The target is S-adenosylmethionine decarboxylase from Flavobacteriaceae: MEKKLNYTEVQPQMFHYETWVDTANENILKDLLEKIIISSGFTVVSFSEHYFPVKGYTCIWLLAESHVALHTFPEKETSFVQVSSCNSEKLELFKQAPFLNTL

The starting design is a 72-residue minibinder: NEKKVIKKFKKQFKIMEKLAKKDLERARAFLEYLEALYEFYKEEGASKDFLKMMKRFIKERRRILREAEKAQ

This is the structural model for those sequences.
């Protein structure tokens, strides 16, 4: 049994969160989600979006060491939000947003 | 359930106070989130009592943010 200096072979950990929200209004969702992202301490690196005339709207915020994805489903008036991050503290703050847990 | 949302707001307000002292950008974003969320709940037909409570929380937190900005 040999002990090593400060080095552990700690695998990078990715934490995941996903939820459904009861609206397909992409403009409201983009606005609310971006404010939650910033207030949680994430840094936005880039933003990509696409409108699918029949299938809804999709966008992705690329964050430093993280991402947030939004997919709307207008026919069912619902949307899917997904977050992956190696920063569990910021992800926990994101998850605590009242909007995400009361719809 | 409006009572559950109020409980979560109280927890979030404690976070707001800490952010205002250390990171004004995050504190401003959080205040803007609360304002946008108020409009969303208003459009969704939330009760007048709930909206009044939210307005009070937002007004108080806006004041706190302005005080923190002056300290810089």
């Amino acid at each position: 049994m040999e002990k090593k200096l400060n080095y552990t072979e700690v695998q990078p950990q990715m934490f995941h969160y996903e939820t459904w929200v009861d609206t397909a209004n992409e403009n409201i969702l983009k606005d609310l989600l971006e404010k939650i992202i910033i207030s949680s301490g994430f840094t936005v690196v880039s933003f990509s979006e696409h409108y699918f005339p029949v299938k809804g709207y999709t966008c992705i915020w690329l964050l430093a060491e993280s991402h947030v994805a939004l997919h709307t489903f207008p026919e069912k008036e619902t949307s899917f939000v997904q977050v992956s991050s190696c920063n569990s503290e910021k992800l926990e703050l994101f998850k605590q947003a009242p909007f995400l847990n009361t719809l | 359930n409006e009572k559950k949302v109020i409980k979560k707001f109280k927890k979030q307000f404690k976070i707001m106070e800490k952010l205002a002292k250390k990171d004004l950008e995050r504190a401003r974003a959080f205040l803007e989130y609360l304002e946008a969320l108020y409009e969303f709940y208003k459009e969704e037909g939330a009760s007048k009592d709930f909206l009044k409570m939210m307005k009070r929380f937002i007004k108080e937190r806006r004041r706190i943010l302005r005080e923190a900005e002056k300290a810089q």

The site is largely helical. One stretch of the target presents Ile28, Leu32, Lys35, Ile36, Ile38 and Ser39, and another, near the C-terminus, presents Gln96, Pro98, Phe99, Thr102 and Leu103. The binder's first helix lies against the C-terminal stretch, and its second helix reaches both. Every structure and every effect on binding described here comes from computation, not from experiment.

The first candidate carries A29F and F40L, and its predicted affinity is far lower than that of the starting design. Both positions are on the second helix, where Ala29 fits against the target's Ile38 and Ser39, and Phe40 covers its Ile28, Phe99 and Leu103. The variant has no reliable pose. Crowding at position 29 and reduced hydrophobic cover at position 40 are both plausible causes.

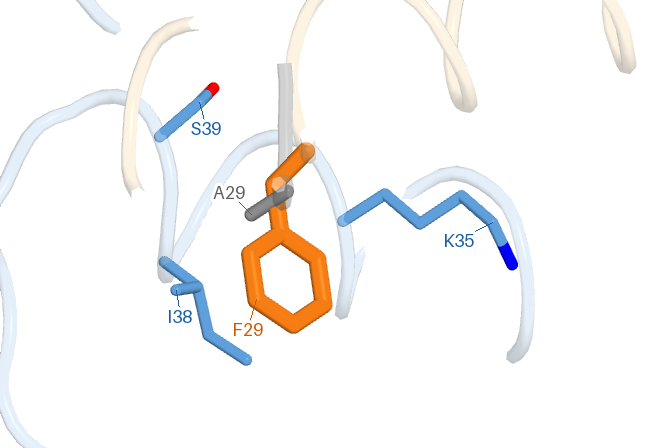
A29F near the target's Lys35, Ile38 and Ser39, with the old side chain in gray, the new one in orange and target residues in blue. Dashes in these pictures mark polar contacts in a single prediction; the text counts only contacts that most of the models share.

With R26L and A36M, the binder is predicted to bind much worse. Its Arg26 donates hydrogen bonds to the target backbone at Ser39 and Ser40, which a leucine side chain cannot do. Its Ala36 only grazes the target's Asp31, Leu32 and Lys35. No dependable complex emerges, so the fit of methionine there is unknown.

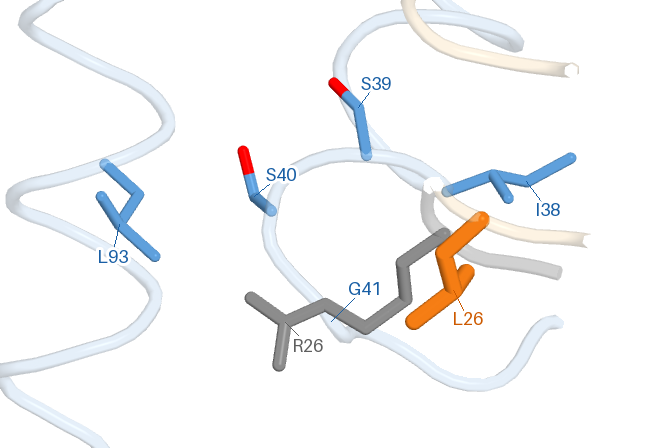
R26L beside the target's Ser39, Ser40 and Gly41.

Combining Y33W with F40V makes predicted affinity fall sharply. Tyr33 is central to the binder's second helix, lying against the target's Leu32, Lys35, Ile36 and Pro98 and hydrogen bonding to the backbone of Phe99. Tryptophan is larger and lacks the hydroxyl, while valine has much less reach than Phe40. Either could account for the failure to find a convincing pose.

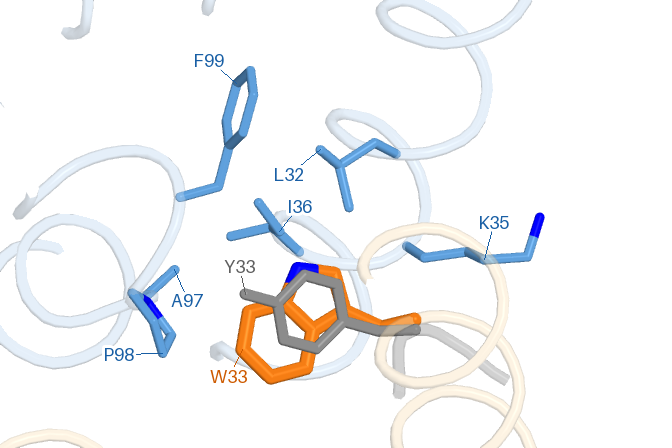
Y33W among the target's Leu32, Lys35, Ile36, Pro98 and Phe99.

The pair F9V and Y33M is predicted to impair binding severely. Phe9, on the first helix, rests on the target's Pro98, and aromatic faces generally pair well with proline rings. These mutations remove both of the binder's aromatic rings on that proline, along with the tyrosine hydroxyl, which may be why the placement becomes uncertain.

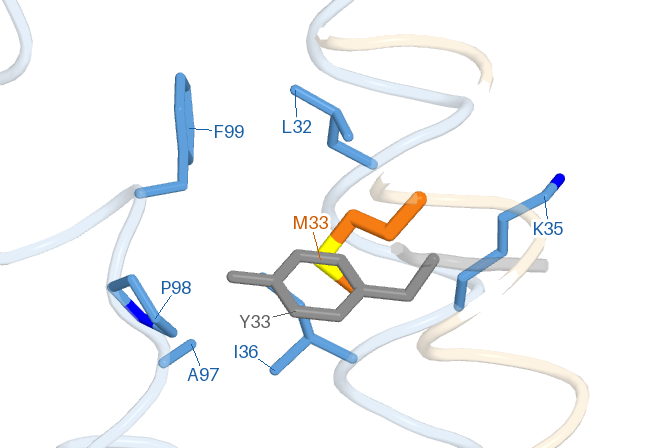
Y33M laid onto the earlier pose, near the target's Leu32, Ile36, Pro98 and Phe99.

For F9S with F30K, predicted affinity is also much lower. Serine offers little surface to the target's Pro98, and lysine puts a charge where the binder's Phe30 meets the target's Ser39. Losing nonpolar packing on both helices is a likely explanation, although there is no trustworthy pose to inspect.

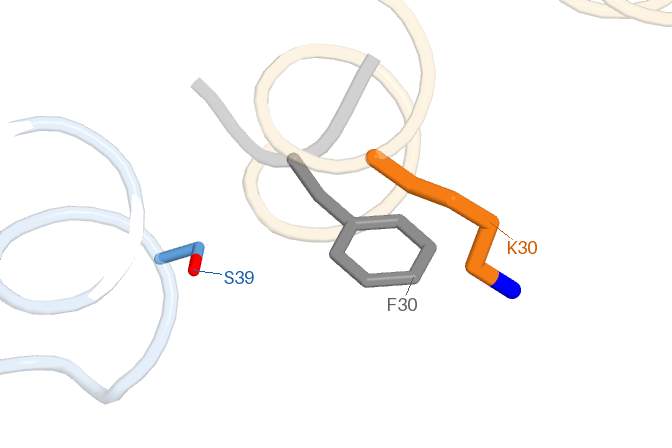
F30K laid onto the earlier pose, beside the target's Ser39.

The candidate with F30L and L37A is predicted to bind far better, and becomes the best design so far. Leu30 keeps the contact with the target's Ser39, whereas Ala37 gives up the one Leu37 made with Phe99. The binder's Tyr33 switches its backbone hydrogen bond from Phe99 to Pro98, its Glu2 and Val5 settle on Leu103, and its Arg26 loses the bond to Ser40. Smaller side chains may let the helices seat more comfortably, but neither mutation is tested alone.

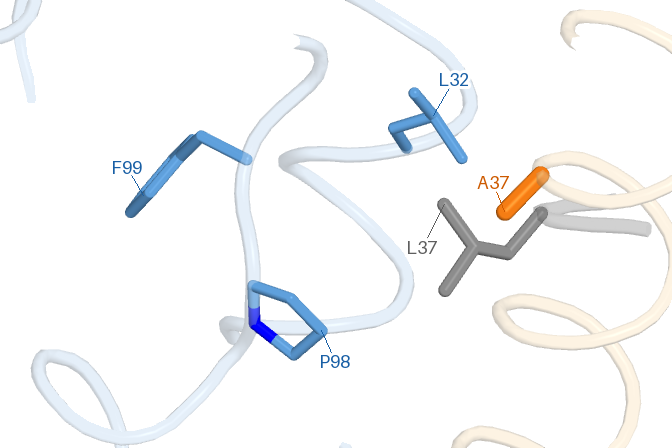
L37A facing the target's Leu32, Pro98 and Phe99.

Adding Y41F and R66K to that design lowers predicted affinity steeply. The binder's Tyr41 hydrogen bonds to the target backbone at Asn101 and touches Leu103. Phenylalanine, with no hydroxyl, lies against Pro98 and Phe99 instead, and the binder's Glu2 and Val5 leave Leu103. Position 66, on the third helix, has no lasting target contact with either side chain. The hydroxyl is therefore the more obvious suspect, though an effect within the binder cannot be excluded.

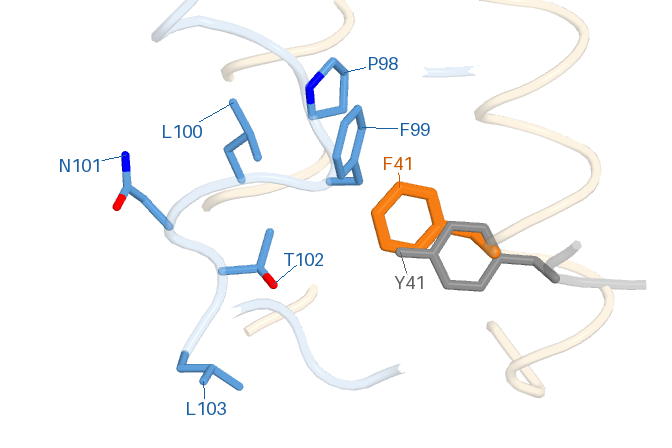
Y41F beside the target segment from Pro98 to Leu103.

Predicted affinity rises with L34F and E44K, and this candidate takes over as the best design so far. Glu44 had no stable contact, but Lys44 hydrogen bonds to the target backbone at Asp22. Removing a negative charge near that acidic residue may also help. Position 34 stays off the target, so any contribution from it is presumably indirect. The binder's Ala36 now meets Leu32, and its Tyr41 loses the bond to Asn101, which suggests that this particular bond is dispensable.

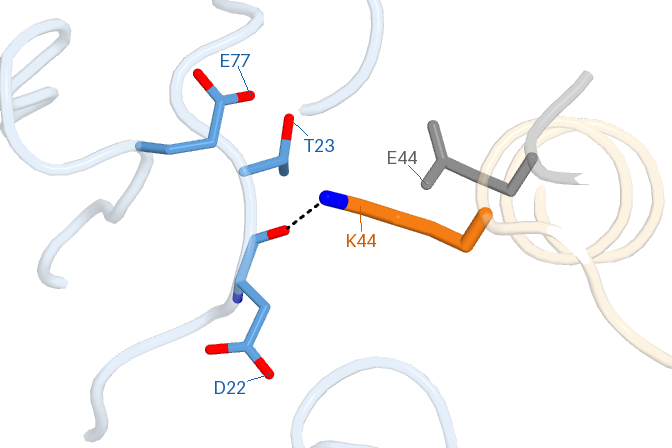
E44K near the target's Asp22, Thr23 and Glu77.

A36K together with K44E is predicted to bind far worse. The pose shifts, and neither new side chain holds a contact: position 36 leaves the target's Leu32, and position 44 leaves the backbone of Asp22. Lysine may be poorly suited to a spot bordered by the target's Leu32 and Lys35, and glutamate restores the negative charge at position 44.

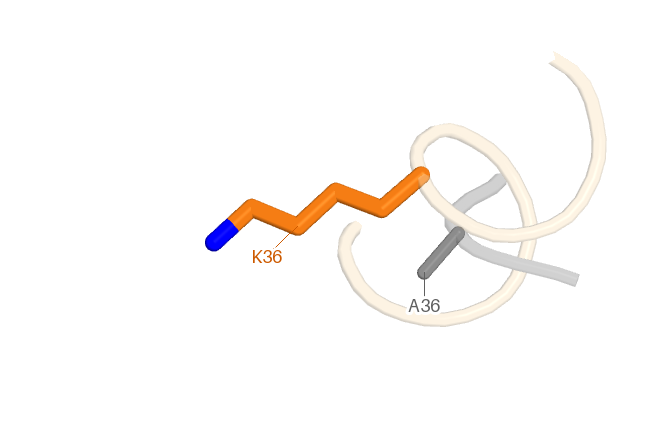
A36K with the old binder laid onto the new pose, where no target residue is close enough to be drawn.

At the same positions, A36I and K44N are predicted to improve binding, giving a new best design so far. Where alanine reached only the target's Leu32, isoleucine packs against Asp31, Leu32 and Lys35. The binder's Glu32 also gains a salt bridge to Lys35, and its Val5 returns to Thr102. Asn44 makes no persistent contact, so the bond to Asp22 is not essential. Fuller nonpolar packing at position 36 is the likeliest source of the gain.

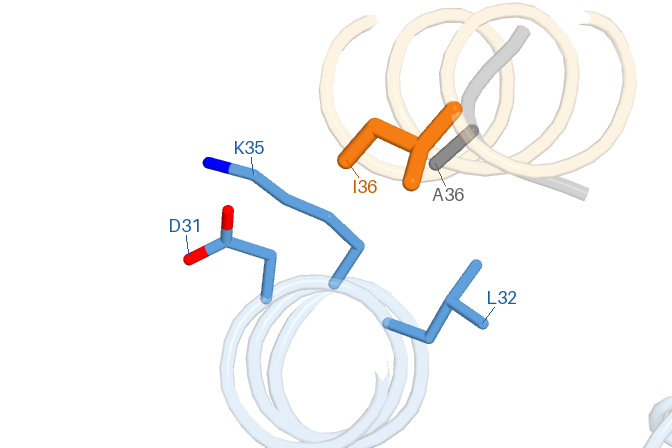
A36I against the target's Asp31, Leu32 and Lys35.

Q12L and R26I bring a large fall in predicted affinity. The binder's Gln12 hydrogen bonds to the target backbone at Gln96 and touches Pro98, while its Arg26 bonds to the backbone at Ser39. Aliphatic replacements can supply neither bond, and the complex is no longer modelled with confidence. These polar groups probably help to fix the position of each helix.

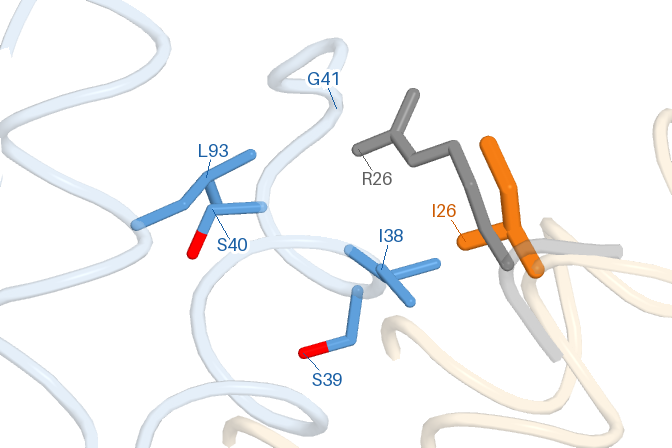
R26I beside the target's Ser39, Ser40 and Gly41.

With F9L and I36A, predicted affinity is lower. Leu9 still touches the target's Pro98, but Ala36 retains only Leu32. The salt bridge from the binder's Glu32 to Lys35 disappears, as does the packing of its Gln12 on Pro98. This reversal fits a benefit from isoleucine at position 36, though the loss of the ring at position 9 may share the cost.

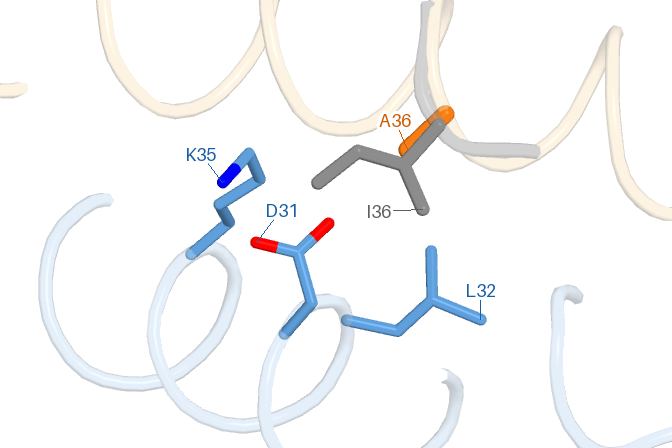
I36A opposite the target's Asp31, Leu32 and Lys35.

The candidate bearing R26L and Y33H is predicted to bind much worse, and it adopts a different pose. Leu26 leaves the target's Ser39 and Gly41 for Phe73 and Lys76. His33 abandons the pocket between Leu32 and Phe99 to lie against Phe52, Tyr57, His71 and Phe73, with a hydrogen bond to Thr58. The relocation suggests that these shorter side chains cannot hold the original site.

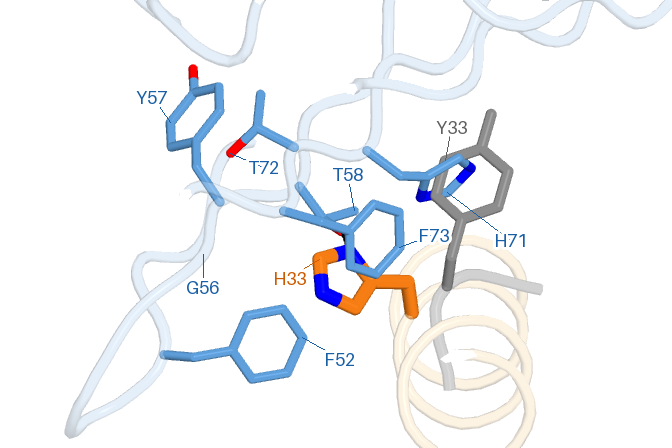
Y33H with the old binder laid onto the new pose, near the target's Phe52, Tyr57, Thr58, His71 and Phe73.

F9H with E25D is predicted to impair binding greatly, and yields no credible pose. Histidine keeps a ring at the position facing the target's Pro98, but a smaller and more polar one. The binder's Glu25 merely brushes the target's Ile38, so its contacts explain little, although aspartate is generally less favorable in a helix.

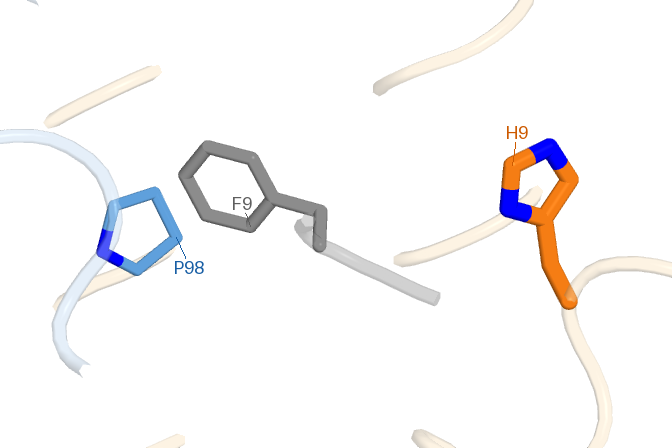
F9H laid onto the earlier pose, next to the target's Pro98.

Predicted affinity is far lower with A29L and Y41W. Leu29 packs against the target's Lys35 and Ile38, where alanine met Ile38 and Ser39. Trp41 packs on Leu103, which the tyrosine now only skims, and bonds to the backbone of Asn101. Yet the pose shifts, and the binder's Val5, Gln12 and Leu30 lose their packing on Thr102, Pro98 and Ser39, respectively. The added bulk appears to push the binder out of its seat.

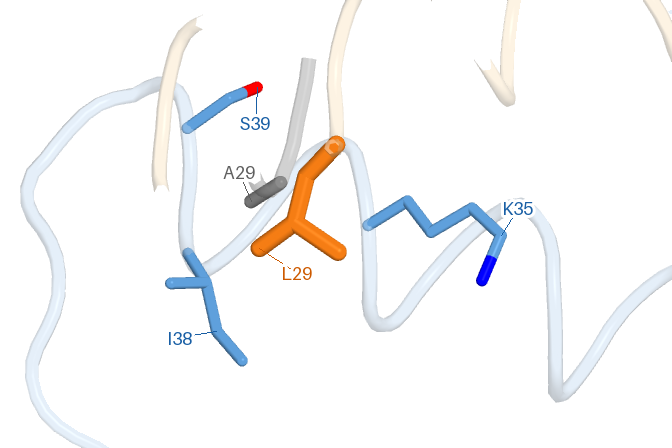
A29L against the target's Lys35, Ile38 and Ser39.

Under L19Q and F40L, predicted affinity falls a long way, and no pose is well defined. The binder's Leu19 scarcely reaches the target's Ser39, so a polar replacement might matter more to the binder's own fold. Phe40 spans the target's Ile28 and Leu103, a gap that leucine may fill less well.

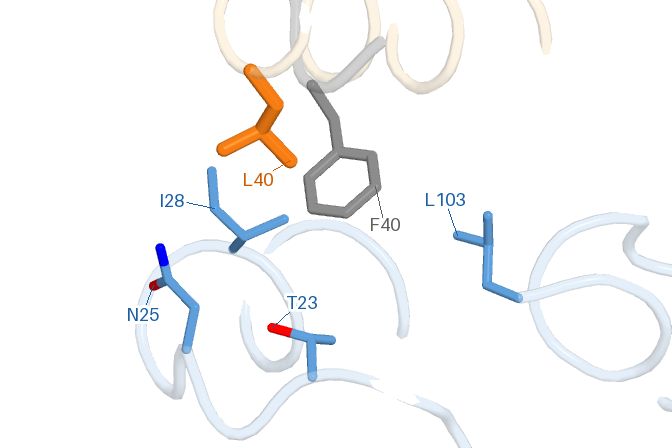
F40L laid onto the earlier pose, near the target's Ile28 and Leu103.

The best design overall carries F30L, L34F, A36I, L37A and E44N relative to the start. It has a confidently modelled interface and is predicted to bind far better than the starting design: NEKKVIKKFKKQFKIMEKLAKKDLERARALLEYFEIAYEFYKENGASKDFLKMMKRFIKERRRILREAEKAQ

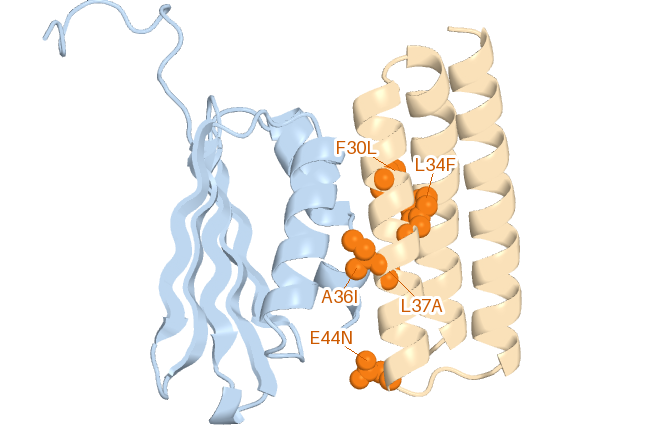
The final complex, with the target in pale blue, the binder in pale orange and the side chains that differ from the start as orange spheres.

The predictions favor a nonpolar center held in place by polar contacts, although the mutations all come in pairs and individual roles remain inferences. On the binder, Tyr33 fills the pocket formed by the target's Leu32, Ile36, Pro98 and Phe99 and bonds to its backbone. Phe9 covers Pro98, Phe40 spans Ile28 and Leu103, and Ile36 rests on Asp31, Leu32 and Lys35. Around them, the binder's Gln12 and Arg26 supply hydrogen bonds to the target backbone at Gln96 and Ser39, and its Glu32 pairs with Lys35.

The favored binder also keeps alanine at position 29 and tyrosine at 41, combines Leu30 with Ala37, and has a nonacidic residue at 44. The predictions argue against bulk at position 29, lysine at 30 or 36, small or polar residues at 9, smaller side chains at 40, aliphatic residues at 12 or 26, and replacing Tyr33.